Mutating a nanobody against a Rieske domain

The nanobody covers a surface made mostly of loops, with a little strand and helix at its edges, on a Rieske domain-containing protein from Chloroflexota. The patch offers tyrosine, tryptophan and leucine side chains alongside small polar residues and a glutamate.

Target sequence: MPEAPEGYIKVGDMKRLRIKKCVSVSDGSQSIAVFYSDGQLYAFSNLCPHSGYALETGSIKDGLLTCAWHQARFDVADGTCPDGFTDDIDTYDVIRIDDEVWVNPEPR

Starting nanobody: QVQLVESGGGLVQPGGSLRLSCVASGFTFSPGLNVIFGWFRQAPGKEREGLSLIEYNDDGKTSYSDSVKGRFTISRDNAKNTVYLQMNSLKPEDTAVYYCVASFLYGPIVSAYWGQGTQVTVSS

The predicted pose of the binder on its target:
């Protein structure tokens, strides 16, 4: 049975992610939002740097994550804010092992 | 454990009005805790749509999506830990499950909590 790499934290299973579309986890020093969108897993800082609003309530469309509060947008590939509206966000490595989802809490 | 309970959904004719309520429990407000409540909705086969947000703290600033601005009004009663959505001039396209959501920020940690949803159906 494959096991998660050292240091990764468990997010949940794919059933939960397919239903909820986003789940957040914490390592005690940060919150990480893990999205399932268009068959892909993404992981970002859950903290919107502009508003402090939970990015897990946002949406992904056309390669952009949009914050629900003030519509700050972030490129899903690298977390950059292309508009310059606010600071960039961290992205994280996320993997699927069987039906379990794991995230590396060290940012990319 | 934070809990959010929505009520006030139901069947209404086009042009009608409904008032949704969301009662929050399981938290104690403290300095340094920032809370923003909001309403989202989801129709079958569509993505979740954010409608309106209101700050629990300070002035209670609000925001609205373009699809509901002018028709829906969010409000709060902090003494009752309750948030309201007044929905006027309802249209069939407003038919959806409506969810109360809260974002809690304390230090570097932010979490979102969702209610179970209340059905709103706008039909003749």
């Amino acid at each position: 049975m494959p096991e998660a790499p050292e240091g990764y934290i468990k997010v949940g299973d794919m059933k939960r992610l397919r239903i909820k579309k986003c789940v957040s986890v914490s390592d005690g020093s940060q919150s990480i939002a893990v999205f399932y969108s268009d068959g892909q897993l993404y992981a970002f800082s859950n903290l919107c740097p502009h508003s402090g609003y939970a990015l897990e309530t946002g949406s992904i469309k056309d390669g952009l994550l949009t914050c629900a509060w003030h519509q700050a947008r972030f490129d899903v590939a690298d977390g950059t804010c292309p508009d310059g509206f606010t600071d960039d966000i961290d992205t994280y490595d996320v993997i699927r092992i069987d039906d379990e989802v794991w995230v590396n809490p060290e940012p990319r | 454990q934070v809990q959010l309970v929505e009520s006030g959904g139901g069947l209404v004719q086009p042009g009608g009005s409904l008032r949704l309520s969301c009662v929050a429990s399981g938290f104690t407000f403290s300095p340094g805790l920032n809370v923003i409540f909001g309403w989202f909705r989801q129709a079958p086969g569509k993505e979740r749509e954010g409608l309106s947000l209101i700050e629990y703290n300070d002035d209670g600033k609000t925001s609205y999506s373009d699809s509901v601005k002018g028709r829906f009004t969010i409000s709060r009663d902090n003494a009752k830990n309750t948030v309201y959505l007044q929905m006027n001039s309802l249209k069939p396209e407003d038919t959806a499950v409506y969810y109360c959501v809260a974002s809690f920020l304390y230090g570097p940690i932010v979490s979102a909590y969702w209610g179970q949803g209340t059905q709103v159906t706008v039909s003749s």

All structures and outcomes here are computed predictions, and none was measured in an experiment. Residues are numbered sequentially along each chain, not by an antibody scheme. Each mutant is compared with the parent, the best design so far, and its mutation is carried forward only where stated.

1. Problem: P108, in the binder's CDR3 loop, rests against target S29. What does P108R do? Solution: Predicted affinity is about unchanged, and the parent stays. The arginine only grazes target S29, Q30, S31 and L47, and binder A112 loses its backbone hydrogen bond to target E56. Proline seems dispensable, but arginine finds no firm partner.

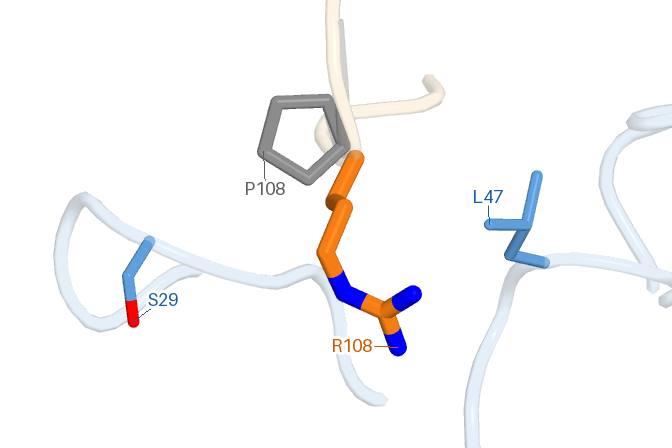
P108R with target S29 and L47; in the close-ups the old side chain is gray, the new one orange and target residues blue. In every panel, a dashed line is a polar contact in that particular model; the text goes by what most predictions agree on, which may be fewer bonds.

2. Problem: Binder S103 in CDR3 lies against target Y53 and hydrogen-bonds to the backbone of A54. How does S103G fare? Solution: It scores far below the parent. No reliable binding arrangement emerges. Glycine has no hydroxyl, so the mutation probably removes an anchor, and it may also loosen the loop.

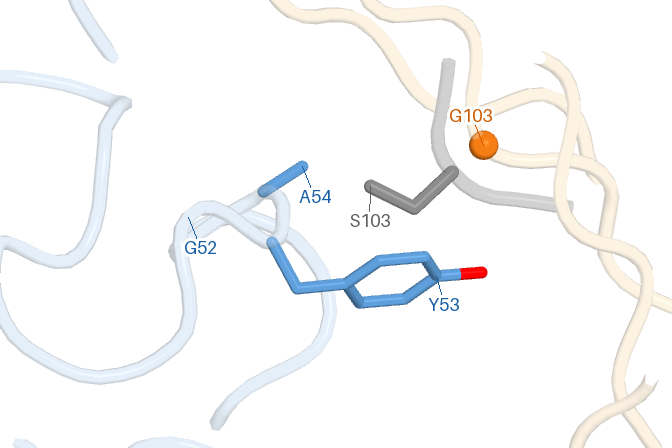
S103G beside target G52, Y53 and A54.

3. Problem: Binder S111 in CDR3 only brushes target N46, A54 and E56. What follows from S111I? Solution: Predicted affinity falls. Isoleucine finds no lasting partner. Binder F40 gains contact with target T57, but binder L105 leaves target L47 and the A112 backbone bond to target E56 disappears. The branched side chain may disturb its neighbors in the loop.

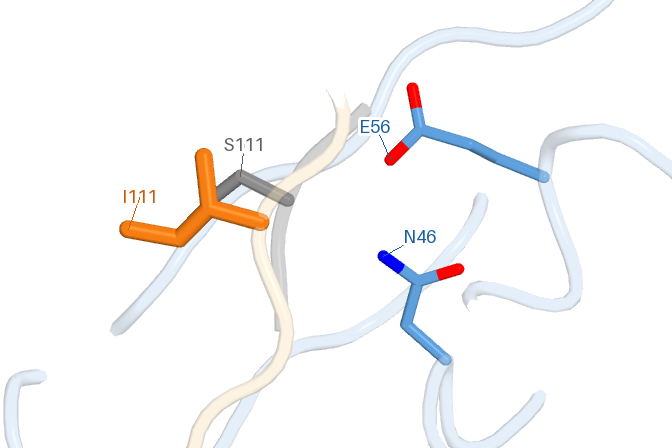
S111I near target N46 and E56.

4. Problem: Binder I109 in CDR3 leans on target S29 and Q30. What happens with I109S? Solution: The mutation is expected to reduce affinity greatly. Serine does not hold onto the target. Although binder F40 reaches target T57, binder P108 leaves target S29, and binder V110 and A112 lose backbone bonds to target N46 and E56. Isoleucine's bulk likely helps seat this whole stretch.

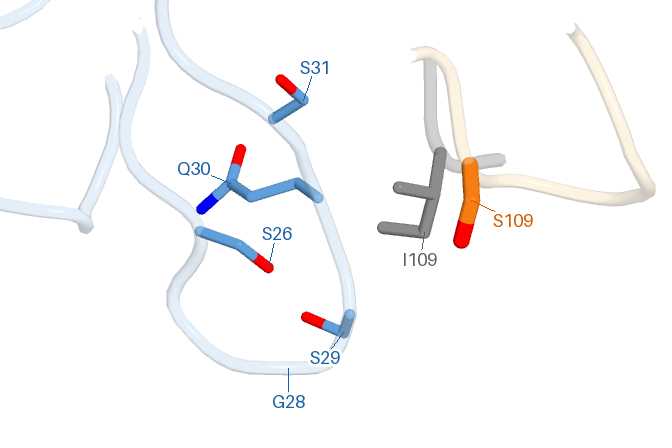
I109S among target S26, G28, S29, Q30 and S31.

5. Problem: Binder S111 skims target N46, A54 and E56. How does S111K fare? Solution: Predicted affinity rises, and this mutant becomes the parent. Lysine hydrogen-bonds to target S24 in a strand. Its long, flexible chain and polar tip apparently reach a partner unavailable to serine or isoleucine, without costing other contacts.

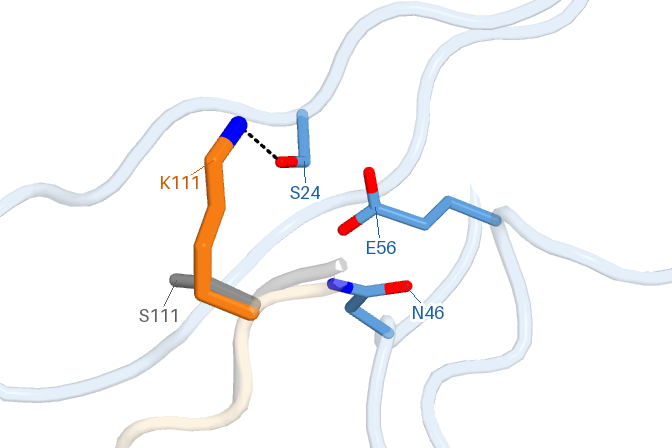
S111K with target S24, N46 and E56.

6. Problem: Binder A112 in CDR3 sits against target E56 and bonds to it through its own backbone. What does A112H do? Solution: Predicted affinity falls sharply. The mutant cannot be placed on the target with confidence. A histidine ring is probably too large where the backbone approaches so closely.

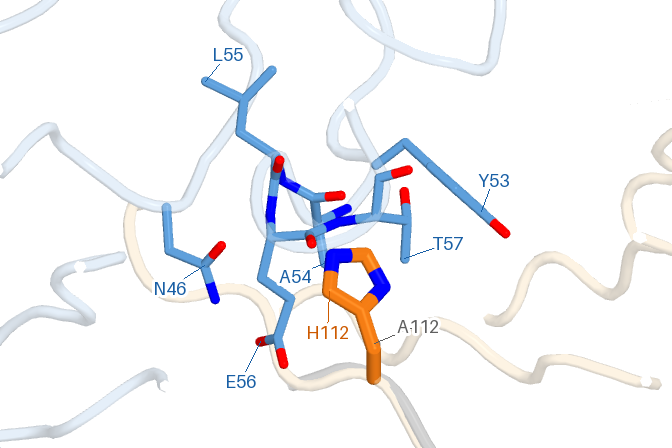
A112H overlaid on the parent's pose, with target N46, Y53, A54, L55, E56 and T57.

7. Problem: Binder I109 contacts target S29 and Q30. What comes of I109T? Solution: The mutant scores below the parent. Threonine keeps target Q30 but loses S29. Branched like isoleucine, though smaller and more polar, it seems to preserve part of the packing that serine gives up entirely.

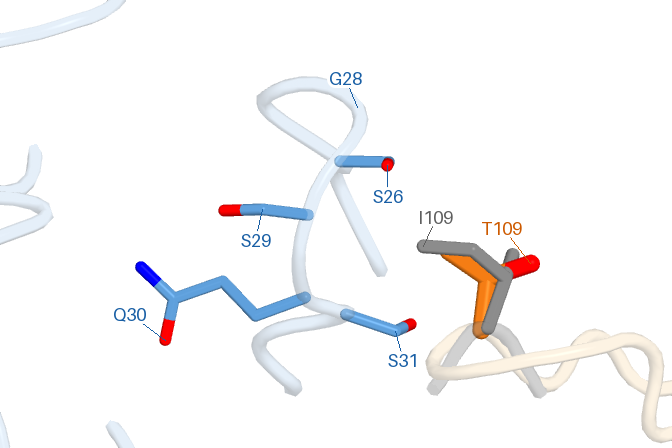
I109T among target S26, G28, S29, Q30 and S31.

8. Problem: Binder V101 in CDR3 makes only glancing contact with target Y53 and T57. What is the effect of V101E? Solution: It is expected to reduce affinity severely. With no dependable structure for the complex, contacts cannot explain why. One possibility is that a charge is costly in a sheltered spot suited to valine.

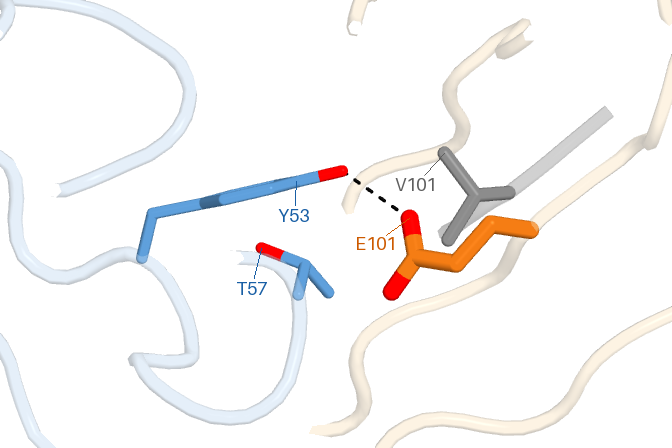
V101E near target Y53 and T57.

9. Problem: Binder S103 touches target Y53 and bonds to the A54 backbone. How does S103A compare with the parent? Solution: It scores far below. Alanine merely brushes target A54, and binder S63, L105 and P108 lose their contacts with target W69, L47 and S29, respectively. Alanine lacks glycine's flexibility, so the missing hydroxyl is the likelier cause of both results.

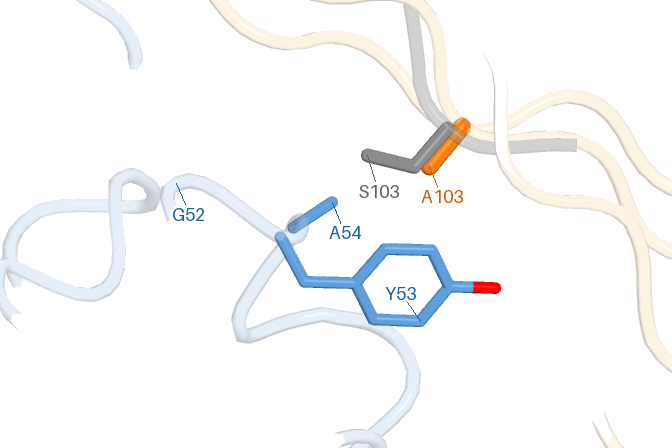
S103A beside target G52, Y53 and A54.

10. Problem: At the same serine, next to target Y53 and A54, what does S103D do? Solution: Predicted affinity falls steeply. No trustworthy placement is found. Aspartate is polar, but it is larger, charged and normally unable to donate a hydrogen bond from its side chain, which suggests that the site needs a small, neutral hydroxyl.

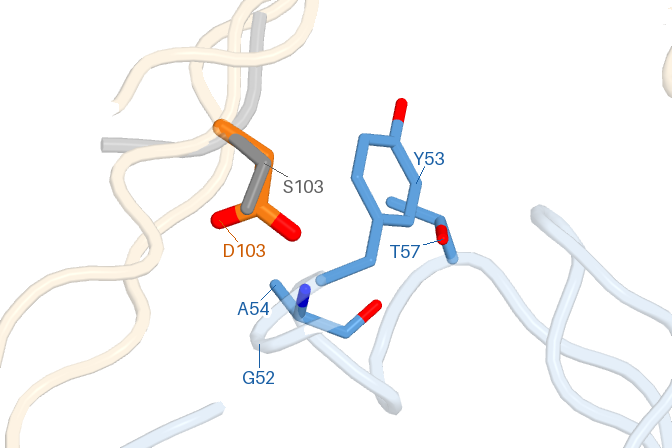
S103D overlaid on the parent's pose, with target G52, Y53, A54 and T57.

11. Problem: Binder V110 in CDR3 bonds through its backbone to target S31 and N46, and nestles among N46, L47 and A54. What happens with V110I? Solution: The mutant scores far below the parent. All those contacts survive, isoleucine adds target Y53, and binder I109 adds target G28. The contacts do not explain the loss, though the extra carbon might strain a snug fit.

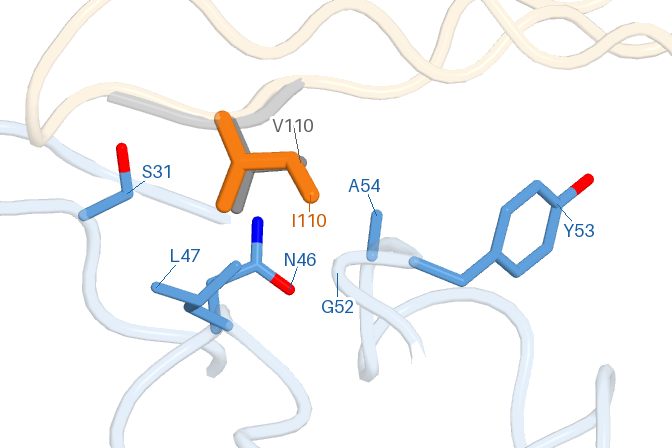
V110I with target S31, N46, L47, G52, Y53 and A54.

12. Problem: Binder I54 in CDR2 is just within reach of target W69. What follows from I54W? Solution: The mutation is expected to reduce affinity. The new ring never settles against the target. Target W69 trades binder S63 for F40, and binder I109 picks up target G28, so the bulk may shift the interface without adding packing of its own.

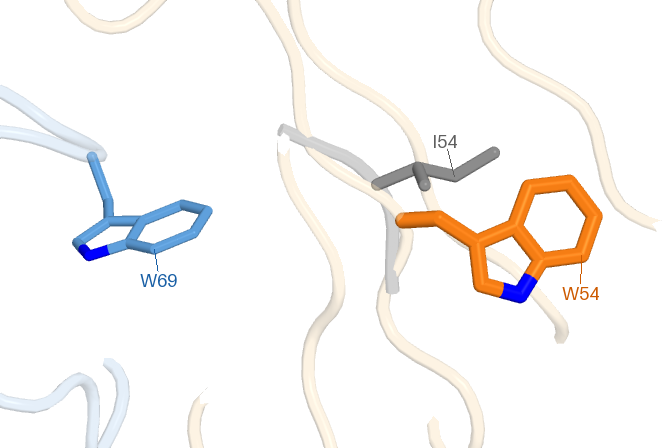
I54W near target W69.

13. Problem: Binder I36 in CDR1 presses on target Y53 and W69. What does I36G do? Solution: It is expected to enhance affinity, and it joins S111K in the new parent. Glycine hardly reaches either ring, and binder L53 and S63 lose target Y53 and W69, respectively. However, binder N34 now hydrogen-bonds to the backbone of target S51, and binder N34 and E55 both settle against target Y53. Removing the side chain seems to make room for this arrangement.

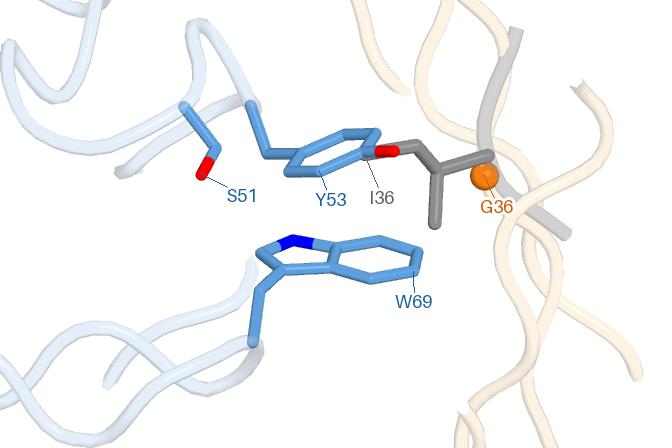
I36G with target S51, Y53 and W69.

14. Problem: Binder V35 in CDR1 grazes target Y53. How does V35L fare? Solution: Predicted affinity falls a long way. Leucine lies against target Y53 and bonds to it through the backbone, while binder F40 reaches target T57. But binder N34 loses its bond to target S51, and binder N34 and E55 stop packing against target Y53. The new contacts appear to be worth less than those displaced.

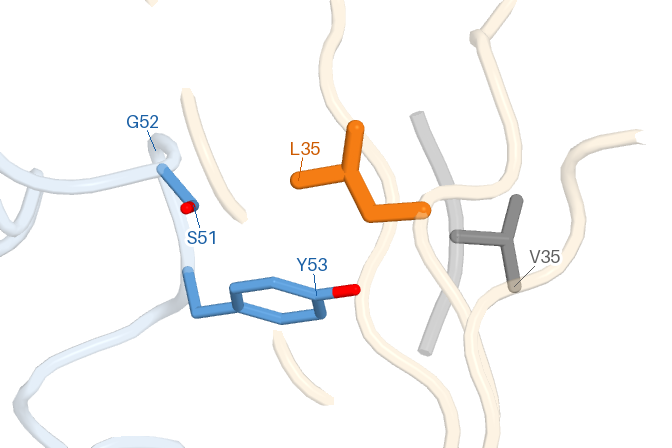
V35L beside target S51, G52 and Y53.

15. Problem: Binder G36 has only faint contact with target Y53 and W69. What comes of G36M? Solution: It scores below the parent. Methionine and binder L53 both meet target Y53, while the binder N34 and E55 contacts that arrived with glycine vanish. Refilling the space probably pushes those residues away.

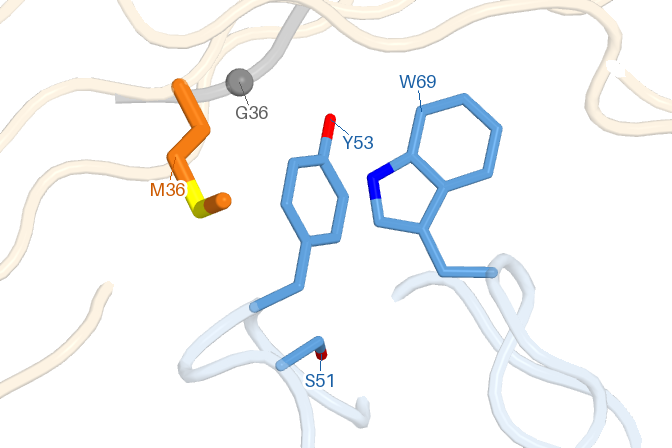
G36M with target S51, Y53 and W69.

16. Problem: At that same glycine, near target Y53 and W69, what is the effect of G36Q? Solution: Predicted affinity falls heavily. Glutamine touches target Y53, binder F40 meets target Y53 and T57, and binder R48 bonds to the backbone of target T57. The binder N34 and E55 contacts are again lost, suggesting that a polar side chain obstructs them too and that framework contacts cannot compensate.

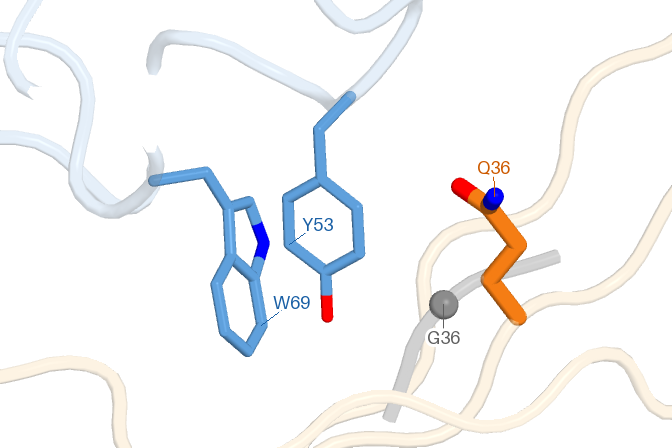
G36Q near target Y53 and W69.

17. Problem: Binder N34 in CDR1 hydrogen-bonds to the target's S51 backbone and to Y53, against which it also rests. What happens with N34L? Solution: The mutant scores far below the parent. Leucine keeps no hold on the target. Binder V35 engages target Y53 and binder I109 reaches target G28, but binder E55 leaves target Y53 and binder L105 leaves target L47 and G52. Since leucine is similar in size, asparagine's hydrogen-bonding amide is probably what matters.

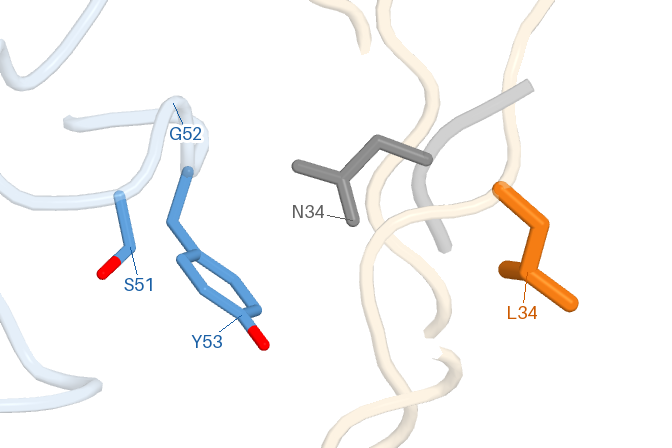
N34L beside target S51, G52 and Y53.

18. Problem: Binder G36 lies at the fringe of target Y53 and W69. What does G36L do? Solution: It is expected to reduce affinity greatly. Leucine and binder L53 contact target Y53, at the cost of the same binder N34 and E55 contacts. Isoleucine, methionine, glutamine and leucine all seem to occupy space that is better left open.

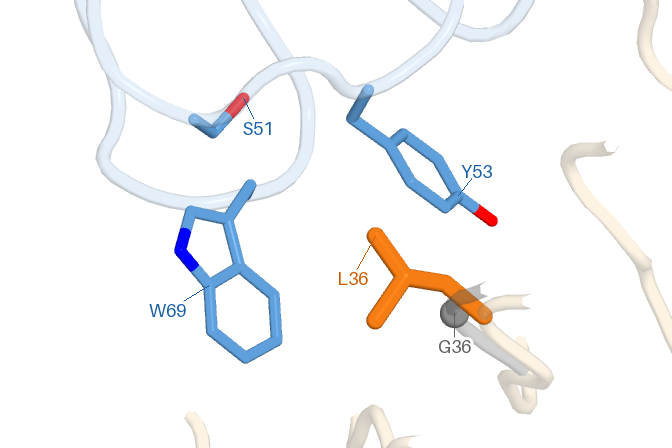
G36L with target S51, Y53 and W69.

The best design is mutant 13, which carries I36G and S111K. It scores far above the starting nanobody, and its interface is predicted with moderate confidence.

Final nanobody: QVQLVESGGGLVQPGGSLRLSCVASGFTFSPGLNVGFGWFRQAPGKEREGLSLIEYNDDGKTSYSDSVKGRFTISRDNAKNTVYLQMNSLKPEDTAVYYCVASFLYGPIVKAYWGQGTQVTVSS

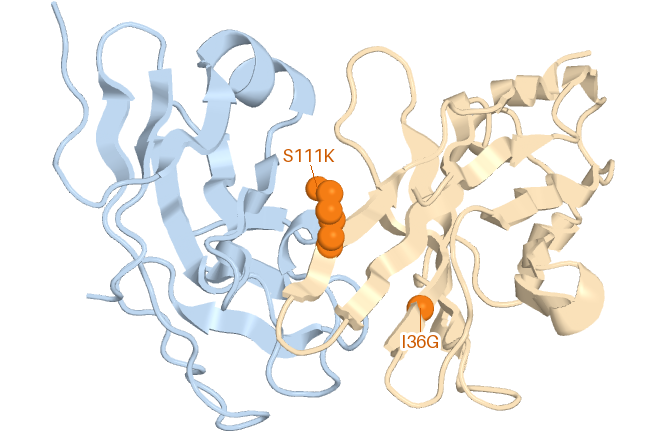
The final complex, with the target pale blue, the binder pale orange and the side chains that differ from the start as orange spheres.

Against this target, the predictions favor a closely fitted CDR3. They prefer serine at binder position 103 to bond with the target A54 backbone, and isoleucine at 109 to cover target S29 and Q30. Binder V110 and A112 supply backbone bonds to target S31, N46 and E56, and neither tolerates the larger residue tried. Binder L105 and W114, both untested, add packing. Lysine is preferred at 111, although its bond to target S24 is not among the final model's main contacts.

In CDR1, the predictions favor asparagine at 34 and glycine at 36, apparently letting binder N34 and E55 gather around target Y53. In the final model, binder E55 also bonds to target H70, and binder L53 rests on target W69. The changes to avoid are added bulk at binder positions 35, 36, 54, 110 and 112, acidic residues at 101 and 103, smaller polar residues at 109, and loss of the hydrogen-bonding side chains at 34 and 103.